Biochemist: The target is the flagellar protein FliT from a Verrucomicrobiota bacterium: MDERQKLLRLLCVLRDLASTESQALRKGAFSQIDRIQVEKESVRTQIDELETLSEGEVSRHAGDEDVKQIVAQIMQMDRESNEHLLREMDALKVEADNQSQARTNIRRVQGAYTKRLSPVNWEAYT

The starting antibody Fv, numbered sequentially along each chain, is: VH: EVQLVQSGAEVKKPGSSVKVSCKASGYTLTDLPIHWVRQAPGQSLEWIGYIESNINLLDYNQKFKNRATLTVDNPTNTAYMELSSLRSEDTAFYYCVNMTLALYYWGQGTLVTVSS VL: DIQLTQSPSTLSASVGDRVTITCRASESNDFGGISFLTWFQQKPGKAPKLLMYANSILESGVPSRFSGSGSGTEFTLTISSLQPDDFATYYCQQYYLFEVSFGQGTKVEVK

This is the structural model for those sequences.
């Protein structure tokens, strides 16, 4: 399998993982997010290693329209998931101002948001 | 409303070809990879291949590589699977599936019967 | 080239029984191991029905008596209390880099 085909297939796996993550978030299956993020990082590492193995060819894929299209799909999915989480947090804050039980729901949403933003321990910020 | 609608059942003679269509409504068919899977009566599921035409990816199960042809017609939002040199063991339900790790849209299936 | 082997091939059970089906992958491809598995239910004359994906996430409308677990090369589907509607054939399915594999199926039938 040539390098371009490997890259495209790895990007498609990353796209599928982003879609799986979006599904898990919509269903409130927050316990799956850690596993999905570990797999996404594994795929990113494989992509980074593939680019490094192409000695002397800097940016061979920078202008590839198929690569750019898949990357755009991944970025769009991640933006939509983040916007969804932010809307959930805003809605729960409005509920918390009117109802005390919404505090628990805010903590759940904040936990999911923290895990999406970084592999760093997000609990230090909440 | 999301649907994949496949062409109707076909009866074919050995040595001929069949072309099964798969039309999407409610979404753009090529937004997801398109897989073709078959199942002979009473048997397990068997992967034929996939196509993602937007990024020029196409691959076949080695068993079918010389006999199967997968195409997509973007203007009609329709995918096609053609299988040539038909044999009696090709008698099966043929399914198109828009498939990812998390999302599966199955067509209703097309029975292809190969008999003399 | 990944082969999925289900066990058992056939299982006889009664309503109310706890049922466990195992799916085992033969090897990893050159990009690593199997990360996620999908389970389907199929009844005679019908297309496969998605039960769960990503090893354990239930599809909408699937009863909570179905659960999934596992990682690496070994995965399980469990039905905590078998119901009459659950007599069917169950398939595991995986793909990685668009190589799709199906298990041979496990038929769950009336004892």

Structural biologist: All structures and binding effects here are predicted from modelled interfaces, not measured.

Biochemist: Assess whether light N55R damages binding to the target.

Structural biologist: It does; predicted binding suffers. N55, in CDR-L2, only grazes target R35. Arginine could bring like charges together, but the mutant's pose is too uncertain to tell.

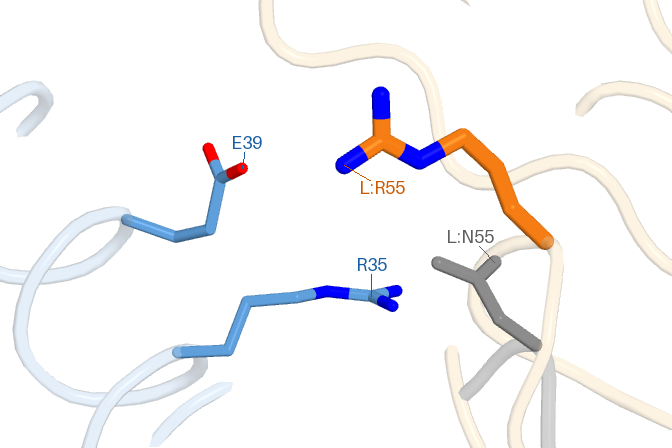
Light N55R with target R35 and E39; close-ups show the old side chain gray, the new one orange and target residues blue. Here and below, any dashes link polar atoms that lie close in one sampled model; the text goes by what most predictions agree on, which may be fewer bonds.

Biochemist: Does light F36L bring about stronger binding than the running best?

Structural biologist: Yes, much stronger predicted binding. In CDR-L1, F36 rests against target L17 and E39. Leucine keeps only E39, and heavy N56 loses its hydrogen bond to target D66. Those losses don't explain the gain, though a smaller hydrophobic side chain may fit better. This becomes the running best.

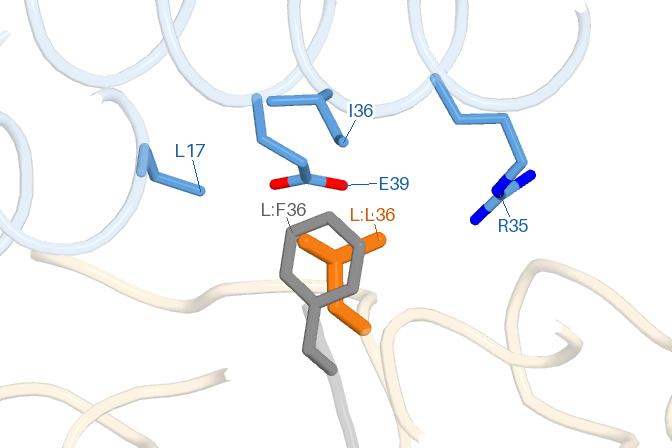
Light F36L with target L17, R35, I36 and E39.

Biochemist: Does light L36T reduce binding?

Structural biologist: Yes, the predicted drop is large. Leucine lies against target E39, whereas the threonine mutant cannot be placed reliably. Threonine may be too short and polar to fill the space.

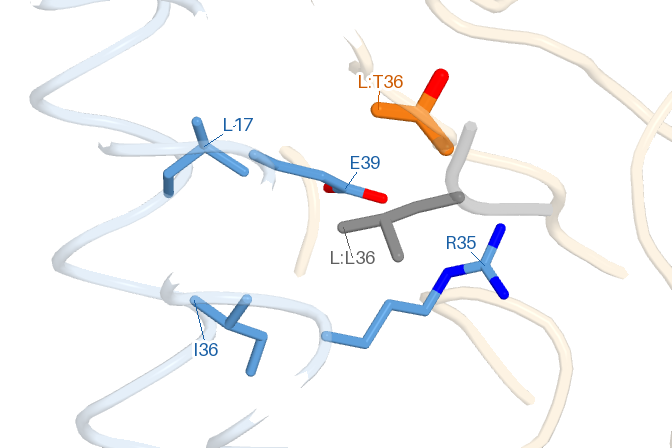
Light L36T with target L17, R35, I36 and E39.

Biochemist: Tighter or looser binding after light A54N?

Structural biologist: Looser, in the model. This CDR-L2 alanine skims target T20 and Q32. Asparagine hydrogen-bonds to target R35 and E39, but light L36 leaves E39 and light S56 switches from target Q32 to R35. The new bonds apparently cost a better arrangement.

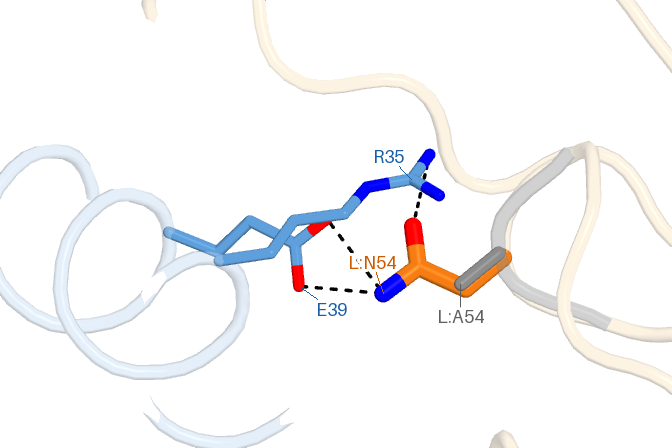
Light A54N with target R35 and E39, the old binder overlaid on the new pose.

Biochemist: Is the light L58V mutant a poorer binder than the running best?

Structural biologist: Yes, it is predicted to be poorer. The backbone of L58, in CDR-L2, hydrogen-bonds to target K27. Valine makes no lasting contact, and light S56 loses its bond to target Q32. Branching close to the backbone may unsettle the loop.

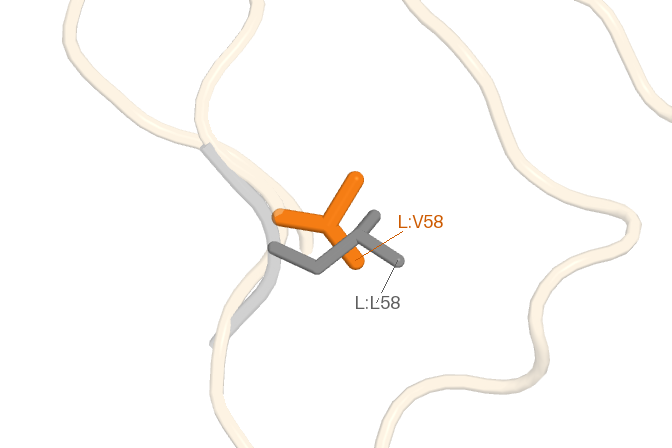
Light L58V, with the old binder overlaid on the new pose and no target residue near enough to draw.

Biochemist: Assess whether light Y53Q damages binding.

Structural biologist: It does, severely, by the prediction. This framework tyrosine lies against target T20 and hydrogen-bonds to K27. Glutamine merely brushes target Q23, and heavy A102 also loses T20. New CDR-H2 contacts with target Q5 and D66 don't compensate, suggesting that the ring supports this patch.

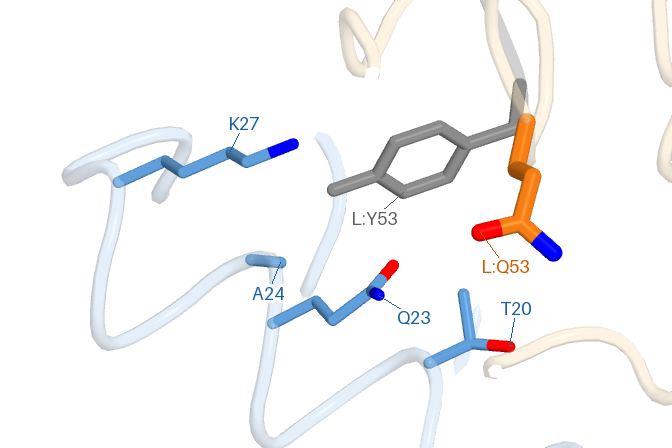
Light Y53Q with target T20, Q23, A24 and K27.

Biochemist: Does light L36R strengthen binding over the running best?

Structural biologist: No, computed binding weakens. Arginine replaces leucine's packing against target E39 with a salt bridge, and light E99 gains another with target R9. However, light Y53 loses target T20 and light S56 loses Q32. Pairing the charges seems to disturb the neighbouring fit.

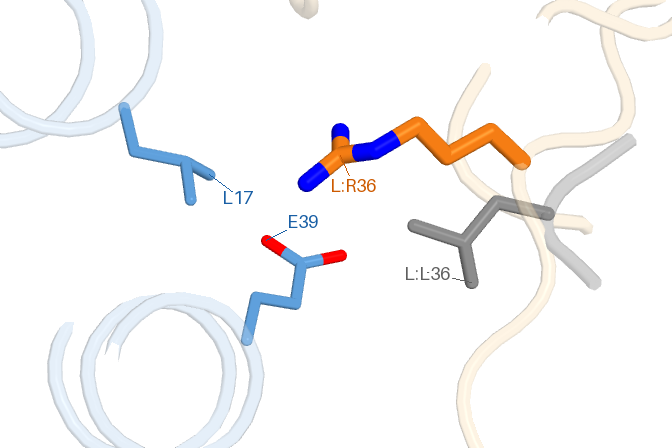
Light L36R with target L17 and E39, the old binder overlaid on the new pose.

Biochemist: Does light L36Y reduce binding?

Structural biologist: Yes, it is predicted to fall sharply. Tyrosine touches target E39 as leucine does, but the light L58 backbone loses its bond to target K27. Since phenylalanine also fares far worse than leucine, an aromatic ring is probably too bulky here.

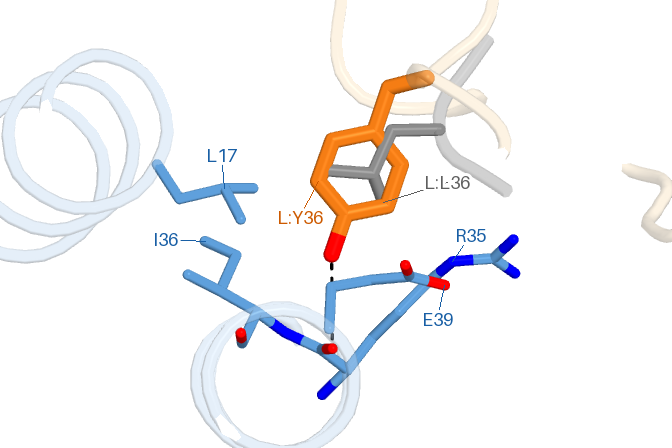
Light L36Y with target L17, R35, I36 and E39.

Biochemist: Tighter or looser after heavy A102H?

Structural biologist: Tighter, as modelled. In CDR-H3, alanine contacts target T20 and Q23. Histidine keeps both and reaches S19, while light Y53 gains target Q23 and heavy L57 gains Q5. A larger, polar ring plausibly suits this polar stretch of helix. It joins light F36L in the running best.

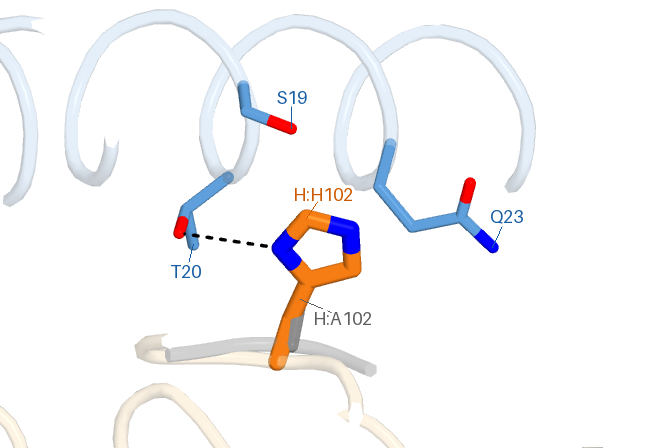
Heavy A102H with target S19, T20 and Q23.

Biochemist: Is the light G33V mutant a poorer binder?

Structural biologist: No, the prediction is about equivalent. Glycine and valine both make only glancing contact with target E39 from CDR-L1. A backbone hydrogen bond from light G70 to target R35 disappears at no evident cost. Glycine stays.

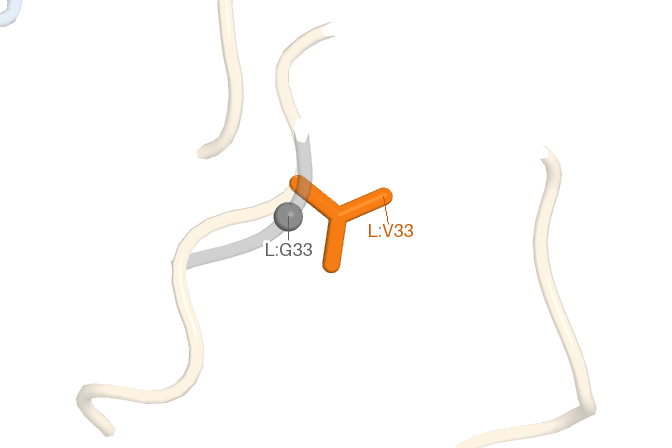
Light G33V, with no target residue near enough to draw.

Biochemist: Assess whether heavy I55T damages binding.

Structural biologist: It doesn't; predicted binding is stable. In CDR-H2, isoleucine sits against target D66 and I70, while threonine meets L8 instead. Heavy E52 and D59 lose salt bridges to target R15 and R9, but light S35 hydrogen-bonds to target E39 and light F98 gains C12. The changes may cancel, and isoleucine stays.

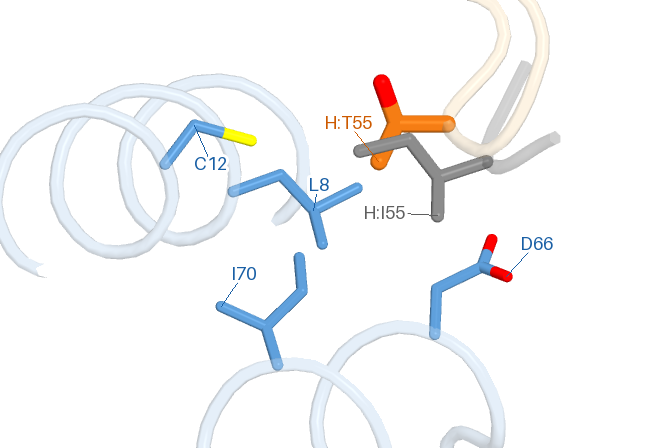
Heavy I55T with target L8, C12, D66 and I70.

Biochemist: Does light F31E bring about stronger binding?

Structural biologist: No, computed binding roughly matches the running best. This CDR-L1 phenylalanine only skirts target Q46 and E49, and glutamate just skirts Q46. Such slight contact may explain why either is tolerated. Phenylalanine stays.

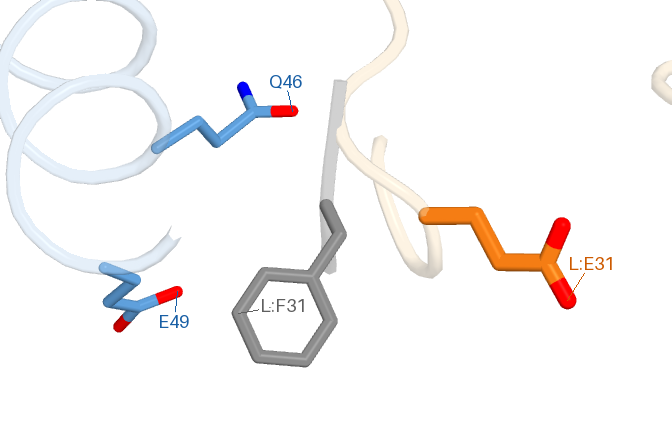
Light F31E with target Q46 and E49.

Biochemist: Does heavy E52D reduce binding?

Structural biologist: No, predicted binding holds. The CDR-H2 glutamate forms a salt bridge with target R15, while the shorter aspartate finds no consistent partner. That bridge apparently contributes little, though glutamate is retained.

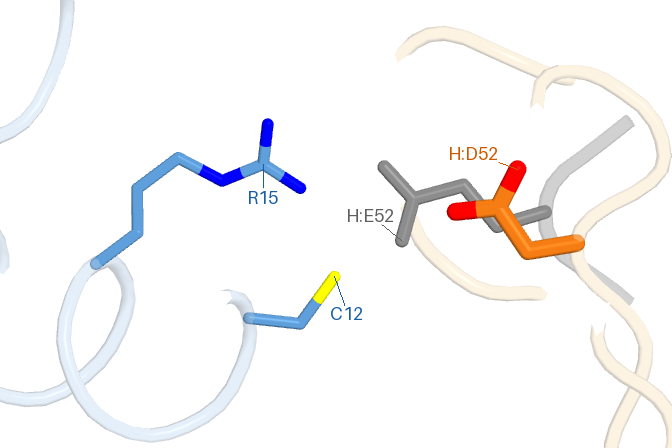
Heavy E52D with target C12 and R15.

Biochemist: Tighter or looser after heavy I55Y?

Structural biologist: Tighter, the model predicts. Tyrosine keeps isoleucine's contacts with target D66 and I70 and adds L8 and C12. Light L36 also gains target I36, and light F98 gains C12. As with threonine, the salt bridges to target R15 and R9 go, but the ring spans a larger, mostly hydrophobic patch, which likely explains the gain. It is carried forward.

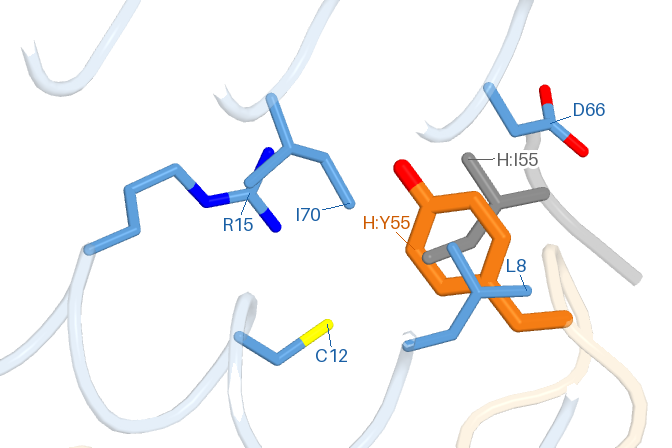
Heavy I55Y with target L8, C12, R15, D66 and I70.

Biochemist: Which design is best overall?

Structural biologist: The one combining light F36L, heavy A102H and heavy I55Y, with a confidently modelled interface and far better predicted binding than the start: VH: EVQLVQSGAEVKKPGSSVKVSCKASGYTLTDLPIHWVRQAPGQSLEWIGYIESNYNLLDYNQKFKNRATLTVDNPTNTAYMELSSLRSEDTAFYYCVNMTLHLYYWGQGTLVTVSS VL: DIQLTQSPSTLSASVGDRVTITCRASESNDFGGISLLTWFQQKPGKAPKLLMYANSILESGVPSRFSGSGSGTEFTLTISSLQPDDFATYYCQQYYLFEVSFGQGTKVEVK

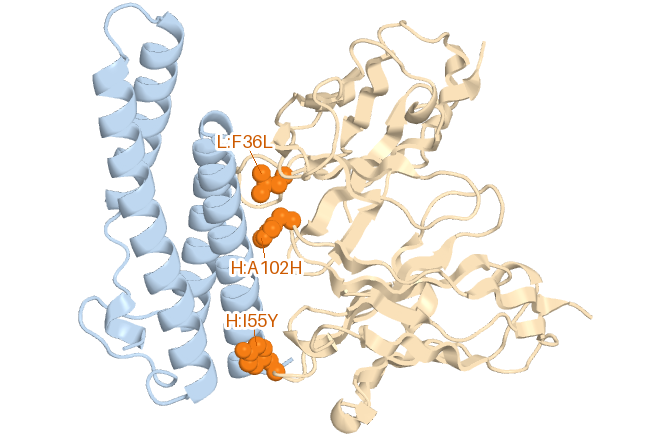
The final complex, with the target pale blue, the binder pale orange and side chains that differ from the start as orange spheres.

Biochemist: What does this target want from a binder?

Structural biologist: The predictions favor well-fitted packing against its helices. On the heavy chain, that means a large aromatic at 55, covering target L8, C12, D66 and I70, and histidine at 102, which in the final model hydrogen-bonds to target S19 and T20. On the light chain, they favor a medium aliphatic side chain at 36, beside target I36 and E39, tyrosine at 53 against T20 and Q23, and leucine at 58, its backbone bonded to K27. Heavy T100 and L101 meet target D16, and light L97 and F98 meet V13, though these four are untested.

Light 31 and 33 and heavy 52 tolerate the substitutions tried. The predictions argue against aromatic, small polar or positively charged side chains at light 36, and against the CDR-L2 substitutions A54N, N55R and L58V. They also discourage adding a hydrogen bond or salt bridge at the expense of the surrounding fit.